Client: The target is a DUF3143 domain-containing protein: MTLLPTDDTPLYNHPLPEIEQWLTSMGCQQDESELHCWHITKPDWRAEVCLDIEELTVRYHPTNDSASADNVRGSGDRSIFRTFKYSLSRQDIENAVFAGP

The starting antibody Fv, numbered sequentially along each chain, is: VH: QVQLQQWGAGLLKPSETLSLTCAVYGGSVSDDQWSWIRQPPGKGLEWIGEIHDSGYTNYNPSLKSRVTMSVDTSKNQFSLKVSSVTAADTAVYFCARVSQEDDESGVWGKGTTVTVSS VL: QSVLTQPPSASGTPGQRVSISCSGSSSNIEHQYVWWYQQLPGTAPKLLIFRDDKRPSGVPDRFSGSKSGTSASLAISGLRSEDEADYYCAAFDFILNAWVFGTGTKVTVL

The predicted pose of the binder on its target:
């Protein structure tokens, strides 16, 4: 049974379980220790997507900048930081975040 | 505290390539993303683009075809090139740290005046 | 190619309050943070307000930022002669994937 709000509604109108399902469907995996943060790896970049209290934050790591996969948890020194207010629609956040940096 | 010092040729003829360099002091060029912004005489600020040591670049769509940025980690510097300049490229050019993360966007170079002759 | 629109000028006498508007869109001001810069004559811009309404260390509390819908505002209370400068708003535009700046406002202290 699917009770998801439409993708053109603000993210803050989506229940947390539905946001988590959406992140999973986009290929994200929840962090084992920081449960509000999610990880995604794409061919050209990886990111940490965090559901912070006031906004969704994204730290991108272009994978070509790292010779070592052990930097996945993120040297902040090598990240590109973006923020997205929860008043944005799920579709706008999806298009902006998952297109990469 | 991070400081930026910039330099480059200030007088160009049409069709030449503008080339500017910015040195990072009190920090590492690898720590942040870095921007170039320009200001034509008597006009407002225009973001040209940003670069990160990882090789990531993101350019203003209106300038993208003519802009190239690079990082030299051994010299702790980043650079801007704008090809095929015209009089419309006459401006003061600033290097800066511009980011959505807290107050990190407060670090700017002093500017370099570039004049393209008519 | 103005993406954020500001009035070209504003003025006041010492002690007055001056407000500067910044008009944008849903892809920038409405759903992204707004930044304000002060540019004294012949100098580089200085960060004045970050993330809509926060002040960096060393910026007096007579400078304040606010936002409603697609419009942001910078207020200068207790206007002083040293506040005579150009002021720019800025925001990241998530459709353009680019930083956009306001057209600038020259503040004159009478």
């Amino acid at each position: 049974m699917t009770l998801l709000p439409t993708d053109d509604t603000p993210l803050y109108n989506h229940p947390l379980p539905e946001i988590e399902q959406w992140l999973t469907s986009m290929g994200c995996q929840q962090d084992e220790s920081e449960l509000h943060c999610w990880h995604i790896t794409k061919p050209d970049w990886r990111a940490e997507v965090c559901l912070d209290i006031e906004e969704l934050t994204v730290r991108y790591h272009p994978t070509n900048d790292s010779a070592s996969a052990d930097n996945v948890r993120g040297s902040g020194d090598r990240s590109i930081f973006r923020t997205f207010k929860y008043s944005l629609s799920r579709q706008d956040i999806e298009n902006a975040v998952f297109a990469g940096p | 505290q991070v400081q930026l010092q910039q330099w480059g040729a200030g007088l160009l003829k049409p069709s030449e390539t503008l080339s500017l360099t910015c040195a990072v002091y009190g920090g590492s060029v690898s720590d942040d993303q870095w921007s170039w912004i320009r200001q034509p005489p008597g006009k407002g600020l225009e973001w040209i683009g940003e670069i990160h040591d990882s090789g990531y670049t993101n350019y203003n769509p209106s300038l993208k075809s003519r802009v190239t940025m690079s990082v030299d980690t051994s010299k702790n510097q980043f650079s801007l090139k704008v090809s095929s300049v015209t009089a419309a490229d006459t401006a003061v050019y600033f290097c800066a740290r511009v980011s959505q993360e807290d107050d990190e966007s407060g670090v700017w170079g002093k500017g370099t005046t570039v004049t393209v002759s008519s | 190619q103005s993406v954020l629109t500001q009035p070209p000028s504003a003025s006041g006498t010492p002690g007055q309050r001056v407000s500067i508007s910044c008009s944008g869109s849903s892809s920038n001001i409405e759903h992204q943070y707004v930044w304000w810069y002060q540019q004294l004559p012949g100098t580089a811009p200085k960060l004045l307000i970050f993330r809509d309404d926060k002040r960096p260390s060393g910026v007096p509390d007579r400078f304040s930022g606010s936002k409603s819908g697609t419009s942001a505002s910078l207020a200068i209370s207790g206007l002083r002669s040293e506040d005579e400068a150009d002021y720019y708003c800025a925001a990241f535009d998530f459709i353009l994937n680019a930083w956009v700046f306001g057209t600038g406002t020259k503040v004159t202290v009478l």

Consultant: All structures and effects on binding discussed here are computed predictions, not measurements.

Client: In round one, what is the expected effect of heavy Tyr56Leu with light Asp52His?

Consultant: They are expected to diminish binding greatly. In the parent sequence, heavy Tyr56 rests against target Pro62, Ile80 and Pro101 and hydrogen-bonds to Arg82, while light Asp52 forms a salt bridge with target Lys85. The variant cannot be placed reliably, so blaming the lost ring or charge is only an inference.

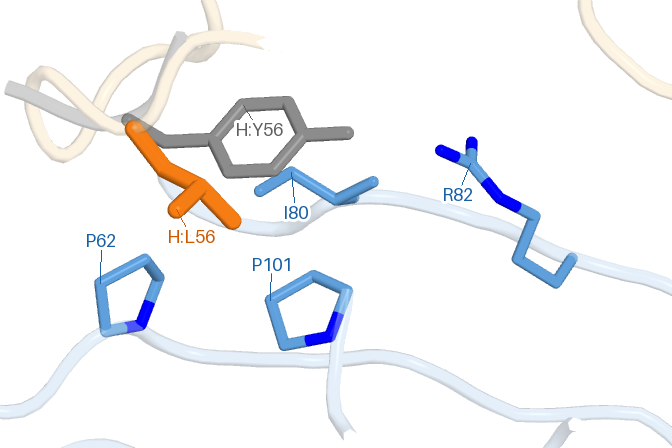
Heavy Tyr56Leu is overlaid on the parent pose near target Pro62, Ile80, Arg82 and Pro101, with the old side chain gray, the new orange and the target blue. Throughout, dashed lines are the polar contacts of just the one model drawn; the text counts only contacts that most of the models share.

Client: Is heavy Tyr56Ile with light Tyr33Trp an upgrade over the parent sequence?

Consultant: No, it is a large predicted downgrade, with no dependable binding geometry. Light Tyr33 originally hydrogen-bonds to target Glu55 and touches Thr83 and Lys85. Tryptophan may be too bulky there, or the loss of the heavy 56 ring may be responsible.

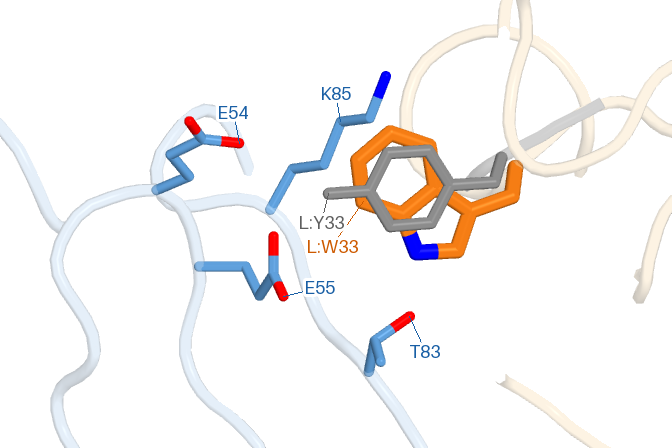
Light Tyr33Trp is overlaid on the parent pose beside target Glu55, Thr83 and Lys85.

Client: In what direction, if any, would heavy Ser54Asn with light His31Val move binding?

Consultant: Sharply downward, by prediction. Heavy Ser54 sits against target Pro62, and light His31 hydrogen-bonds to target Ser87 and touches Leu88. Valine's side chain cannot make that bond, and asparagine needs more room than serine, but the new complex is too uncertain to confirm either explanation.

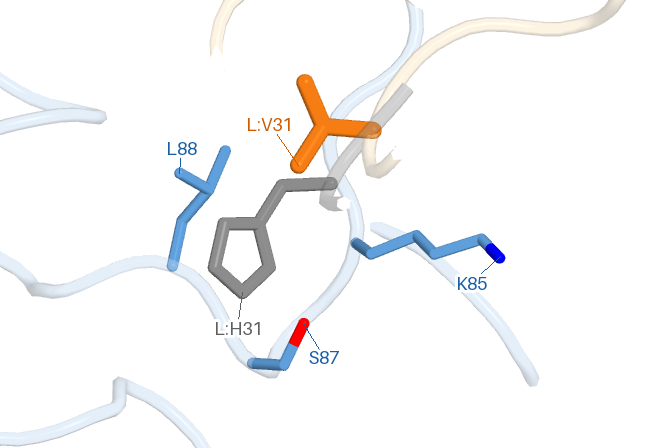
Light His31Val is shown with target Lys85, Ser87 and Leu88.

Client: Consider light Arg51Tyr with light Phe92Gly. Do they raise, lower or preserve binding?

Consultant: They lower predicted binding greatly and leave no trustworthy pose. Tyrosine cannot replace the salt bridge from light Arg51 to target Glu55, and glycine removes the ring lying against target Arg82. Either loss could matter.

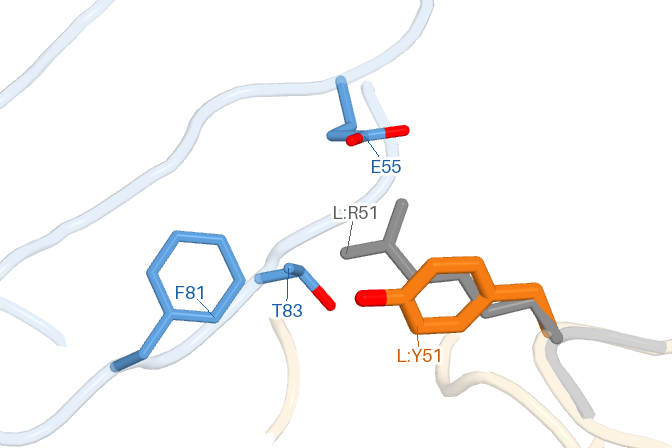
Light Arg51Tyr is overlaid on the parent pose near target Glu55, Phe81 and Thr83.

Client: Does heavy Asp31Ser with light Asn97Tyr retain, exceed or fall short of the parent's binding?

Consultant: It is predicted to fall short. Serine removes a negative charge near target Asp77. Light 97 goes from grazing target Arg82 and Pro101 to lying against both, with a hydrogen bond to Arg82. These changes look favorable, so the contacts do not explain the decline.

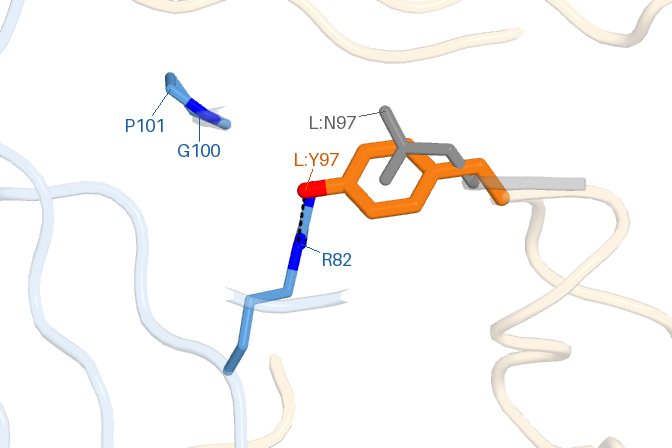
Light Asn97Tyr is shown with target Arg82, Gly100 and Pro101.

Client: Do heavy His52Phe and heavy Gly55Glu weaken the interaction?

Consultant: No, the modelled interaction tightens, and both mutations enter the parent sequence. In CDR-H2, heavy His52 touches only target Arg78, whereas phenylalanine also covers Pro62, Ser79 and Ile80. Heavy Glu55 reaches target Thr63, where glycine has no lasting contact, and heavy Gln33 gains contacts with target Ile80 and the Phe81 backbone. A nonpolar ring plausibly suits the proline and isoleucine, though neither mutation is tested alone.

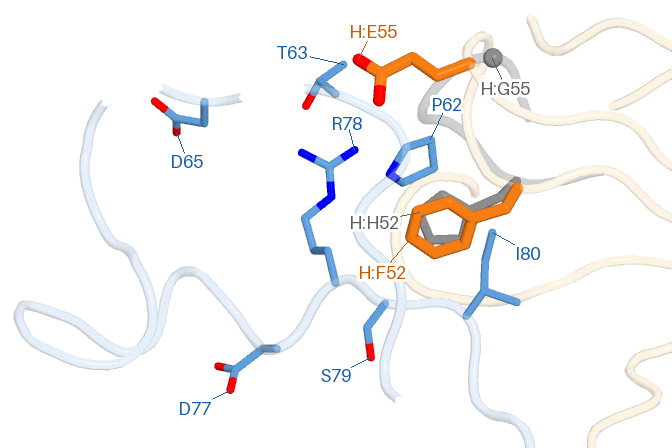
Heavy His52Phe and Gly55Glu are shown with target Pro62, Thr63, Arg78, Ser79 and Ile80.

Client: What effect should I expect from heavy Phe52Gln with heavy Gln100Thr?

Consultant: Expect greatly diminished binding. Heavy Gln52 hydrogen-bonds to the backbone of target Asp77 and Arg78, but both it and heavy Tyr56 lose target Pro62. In CDR-H3, heavy 100 trades its bond to target Thr83 for one to the Phe81 backbone. The new polar contacts apparently fail to repay those losses.

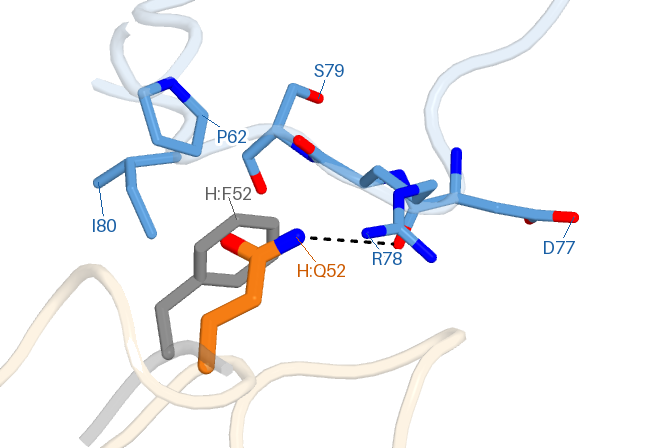
Heavy Phe52Gln is shown with target Pro62, Asp77, Arg78, Ser79 and Ile80.

Client: In round eight, is heavy Tyr56Phe with light Asn97Glu an upgrade?

Consultant: No, it is a predicted downgrade. Phenylalanine gives up the hydrogen bond to target Arg82 but adds contacts with Trp45, Tyr60 and His61. Light Glu97, like the asparagine, only skims the target, now at Gly100 and Pro101. A charge without a partner may be costly, but this round cannot separate the mutations.

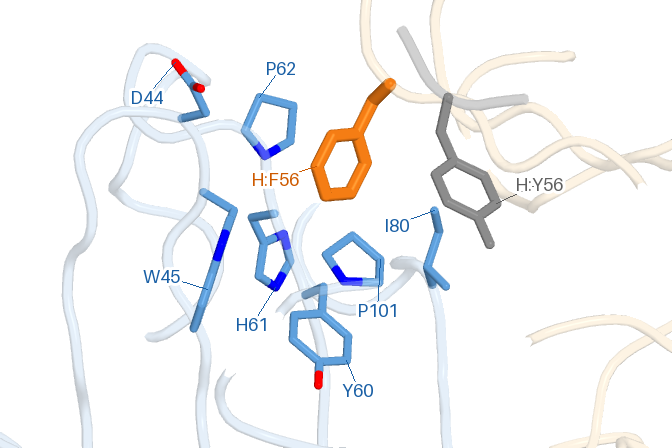
Heavy Tyr56Phe is shown with target Trp45, Tyr60, His61, Pro62, Ile80 and Pro101.

Client: Which way, if any, would heavy Phe52Glu with light His31Glu move binding?

Consultant: Far downward, in the prediction. Heavy Glu52 bonds to the target Ser79 backbone but loses Pro62, a poor partner for a charged group. Light Glu31 keeps the bond to target Ser87, yet elsewhere heavy Tyr56 loses its bond to target Arg82 and light Asp52 its salt bridge to target Lys85. The disturbance seems to spread across both chains.

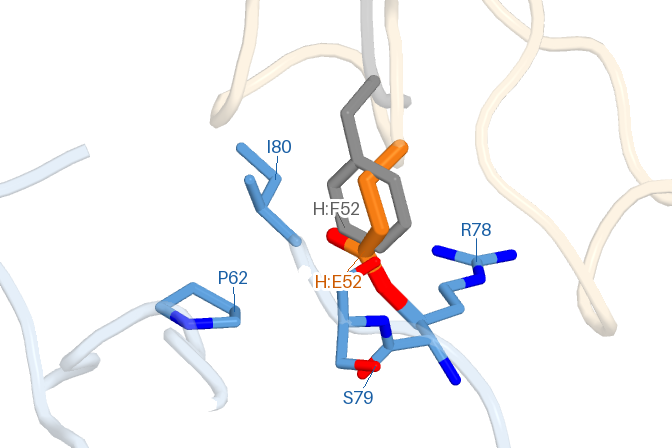
Heavy Phe52Glu is shown with target Pro62, Arg78, Ser79 and Ile80.

Client: Do heavy Phe52Gln and heavy Glu101Gln raise, lower or preserve binding?

Consultant: They lower computed binding substantially. Of the patch that the phenylalanine covers, heavy Gln52 keeps only target Arg78. Heavy Gln101 still lies against target Phe81 but, being neutral, loses the salt bridge to Arg59. Both losses may contribute.

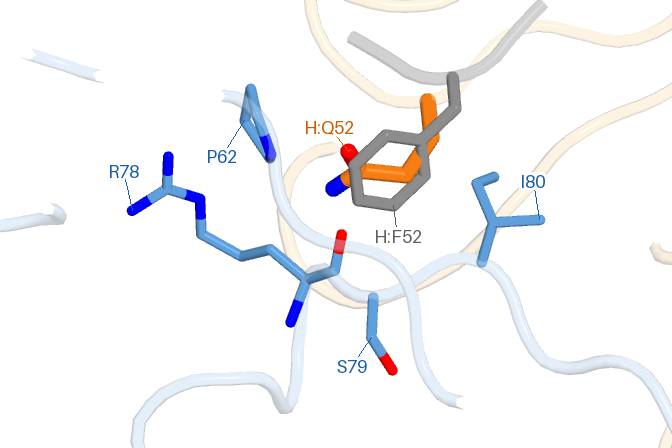
Heavy Phe52Gln is shown beside target Pro62, Arg78, Ser79 and Ile80.

Client: Does heavy Gln33Leu with heavy Asp53Trp retain, exceed or fall short of the parent's binding?

Consultant: It retains about the same predicted binding, so the parent sequence stays. Leucine loses the bond to the target Phe81 backbone and most contact with Ile80. Tryptophan replaces a salt bridge to target Arg78 with packing. New hydrogen bonds, from heavy Glu55 to target Asn64 and heavy Gln100 to the target Thr83 backbone, may compensate.

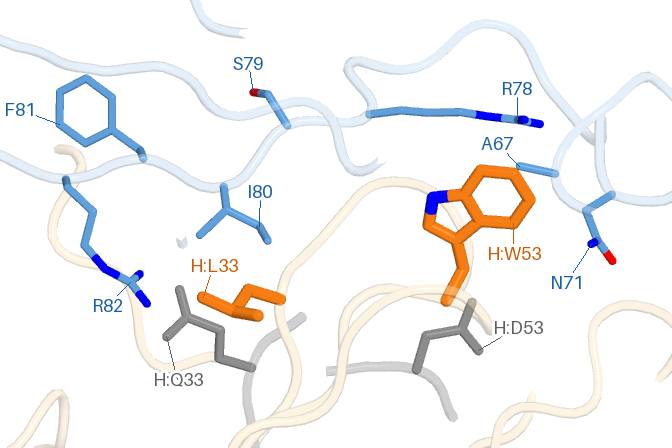
Heavy Gln33Leu and Asp53Trp are shown with target Arg78, Ile80, Phe81 and Arg82.

Client: Do heavy Gln100Phe and light His31Glu weaken the interaction?

Consultant: Yes, they are predicted to weaken it severely, and no reliable pose emerges. The original residues hydrogen-bond to target Thr83 and Ser87, respectively. Phenylalanine's side chain cannot make such a bond and glutamate adds a charge, but the cause remains uncertain.

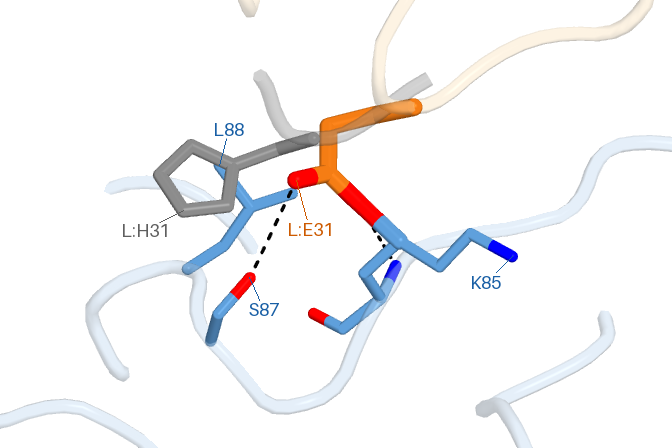
Light His31Glu is shown with target Lys85, Ser87 and Leu88.

Client: What is the expected effect of light Phe92Arg with light Phe94His?

Consultant: They are expected to enhance binding, and both CDR-L3 mutations are carried forward. Their own contacts do not explain it: light Arg92 puts a positive charge near target Arg82 in place of a ring, and light His94 keeps target Leu88 but loses Asp92. The benefit may be indirect. Light Asn97 gains hydrogen bonds to target Arg82 and the Pro101 backbone, and heavy Gln100 gains one to the target Thr83 backbone, although heavy Gln33 loses its bond to target Phe81.

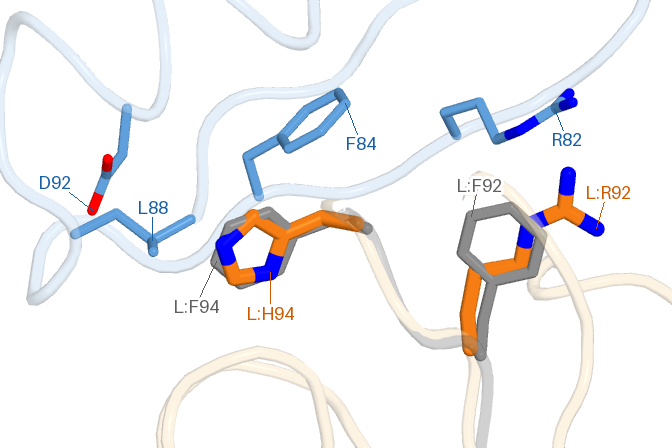
Light Phe92Arg and Phe94His are shown with target Arg82, Phe84, Leu88 and Asp92.

Client: Is heavy Tyr56Phe with light Gln32Ser an upgrade over that new parent?

Consultant: Yes, it is a predicted upgrade, and both join the parent sequence. Heavy Phe56 again gives up the bond to target Arg82, keeping Pro62, Ile80 and Pro101 while adding Trp45 and His61. Light 32 goes from several glancing contacts to just brushing target Lys85. The tyrosine hydroxyl seems dispensable here. Since the same mutation is part of a decline in round eight, its companion or the changed parent probably matters.

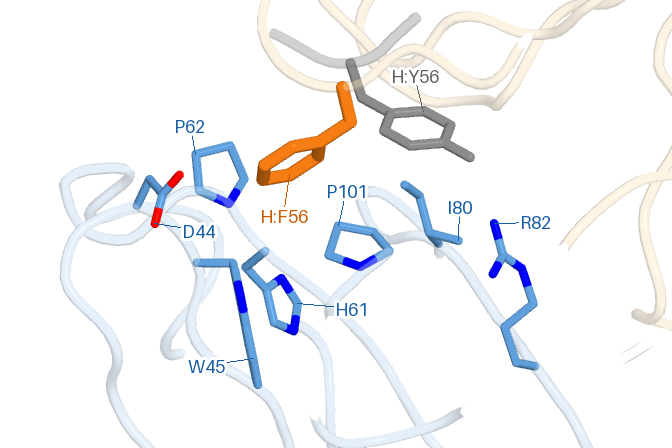
Heavy Tyr56Phe is shown with target Trp45, His61, Pro62, Ile80, Arg82 and Pro101.

Client: In what direction, if any, would heavy Gln100Ala with light His31Phe move binding?

Consultant: Steeply downward, as modelled. Alanine loses both hydrogen bonds to target Thr83. Light Phe31 still touches target Ser87 and Leu88 but lacks histidine's hydrogen bond, and heavy Phe56 slips from target His61 and Ile80. The polar links may help hold the whole interface in position.

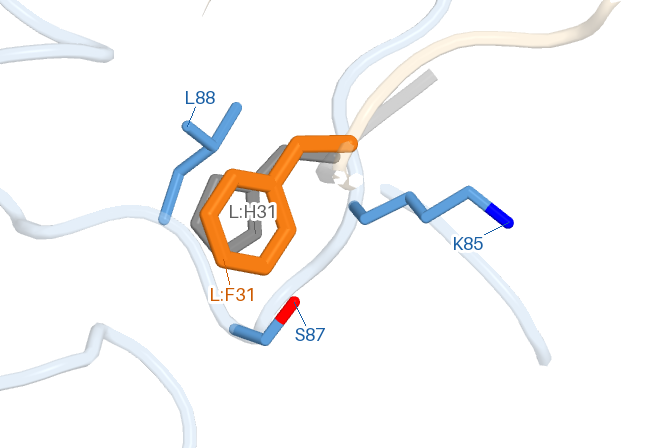
Light His31Phe is shown with target Lys85, Ser87 and Leu88.

Client: Consider heavy Asn58His with light His31Gln. Is binding raised, lowered or preserved?

Consultant: Predicted binding is much lower. Heavy 58 keeps its bond to the target Pro101 backbone, while light Gln31 bonds to the backbone of target Ser87 and no longer rests against that residue. Heavy Glu55 and Phe56 both lose target Pro62, and the latter also loses His61. Even modest polar swaps appear able to disturb the fit.

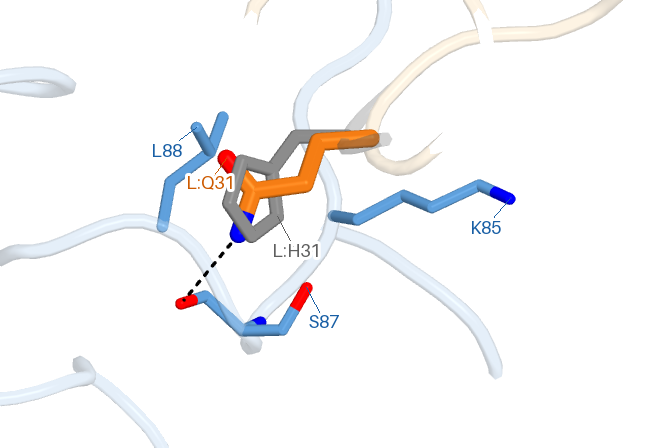
Light His31Gln is shown with target Lys85, Ser87 and Leu88.

Client: Does heavy Glu104Asp with light Tyr33Leu retain, exceed or fall short of the parent's binding?

Consultant: It is predicted to roughly retain it, and the parent sequence is unchanged. Heavy 104 makes no consistent target contact in either form. Light Leu33 loses target Glu55 but stays against Lys85, suggesting that the tyrosine's hydrogen bond is not essential.

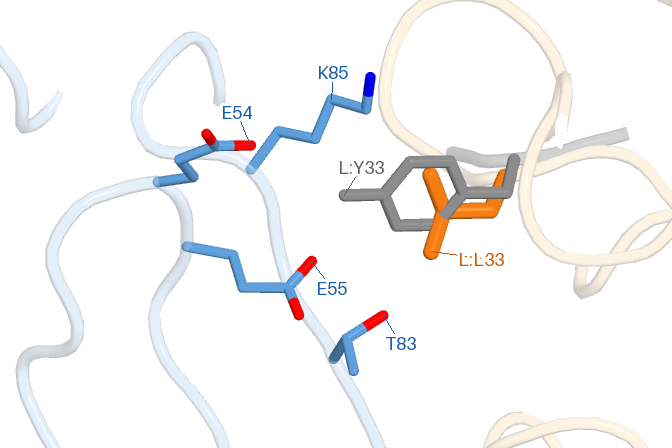
Light Tyr33Leu is shown with target Glu55, Thr83 and Lys85.

Client: Do heavy Phe52Trp and heavy Glu101Arg weaken the interaction?

Consultant: Yes, the computed interaction weakens. Tryptophan reaches further, to target Tyr60, His61 and Pro101, but heavy Phe56 loses target His61 and Pro62. Heavy Arg101 bonds to target Ser79, yet replaces the salt bridge to Arg59 with a like charge. Crowding, repulsion or both may outweigh the added contacts.

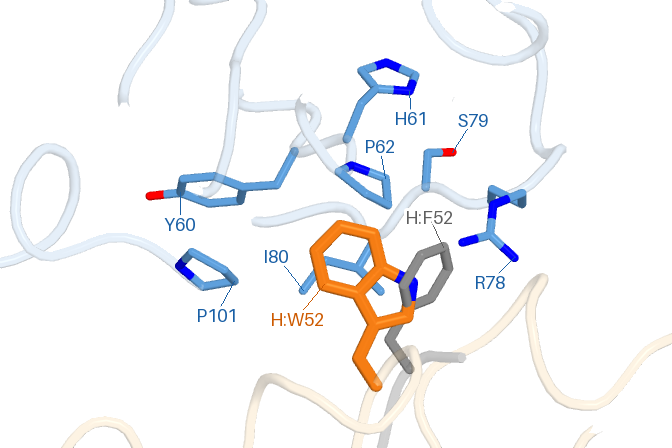
Heavy Phe52Trp is shown with target Tyr60, His61, Pro62, Arg78, Ile80 and Pro101.

Client: Which design is best overall?

Consultant: The one from round fourteen, carrying heavy His52Phe, Gly55Glu and Tyr56Phe with light Gln32Ser, Phe92Arg and Phe94His. Its predicted binding is far better than that of the starting design, and its interface is modelled with confidence.

Its sequence is: VH: QVQLQQWGAGLLKPSETLSLTCAVYGGSVSDDQWSWIRQPPGKGLEWIGEIFDSEFTNYNPSLKSRVTMSVDTSKNQFSLKVSSVTAADTAVYFCARVSQEDDESGVWGKGTTVTVSS VL: QSVLTQPPSASGTPGQRVSISCSGSSSNIEHSYVWWYQQLPGTAPKLLIFRDDKRPSGVPDRFSGSKSGTSASLAISGLRSEDEADYYCAARDHILNAWVFGTGTKVTVL

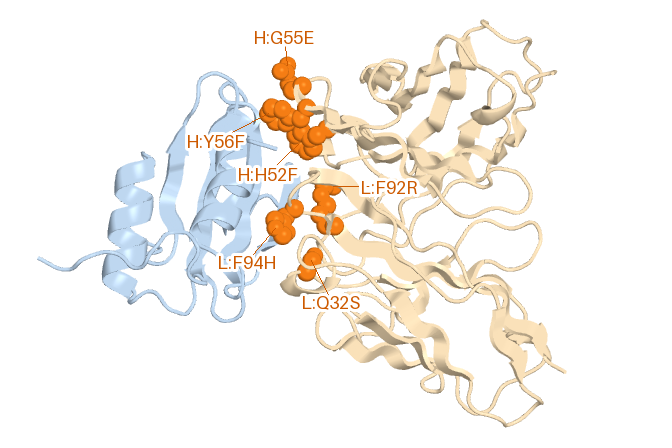
The final complex is shown with the target pale blue, the binder pale orange and side chains that differ from the start as orange spheres.

Client: What does this target want from a binder?

Consultant: The predictions favor phenylalanines at heavy 52 and 56, covering the nonpolar patch at target Pro62 and Ile80. They also favor keeping the hydrogen bonds from heavy Gln100 to target Thr83 and from light His31 to target Ser87, as every variant replacing either residue fares far worse.

Around these, the best design pairs opposite charges: heavy Glu101 with target Arg59, heavy Glu50 with target Arg82, light Arg51 with target Glu55, and light Asp52 with target Lys85. Light Arg92 and His94 are favored together, alongside a small polar asparagine at light 97. Heavy 33, 53 and 104 tolerate some change, and light 33 accepts leucine.

The predictions discourage glutamine, glutamate or tryptophan at heavy 52, aliphatic side chains at heavy 56, loss of the negative charge at heavy 101, and tyrosine or glutamate at light 97. Because the mutations all come in pairs, each preference for a single position remains an inference.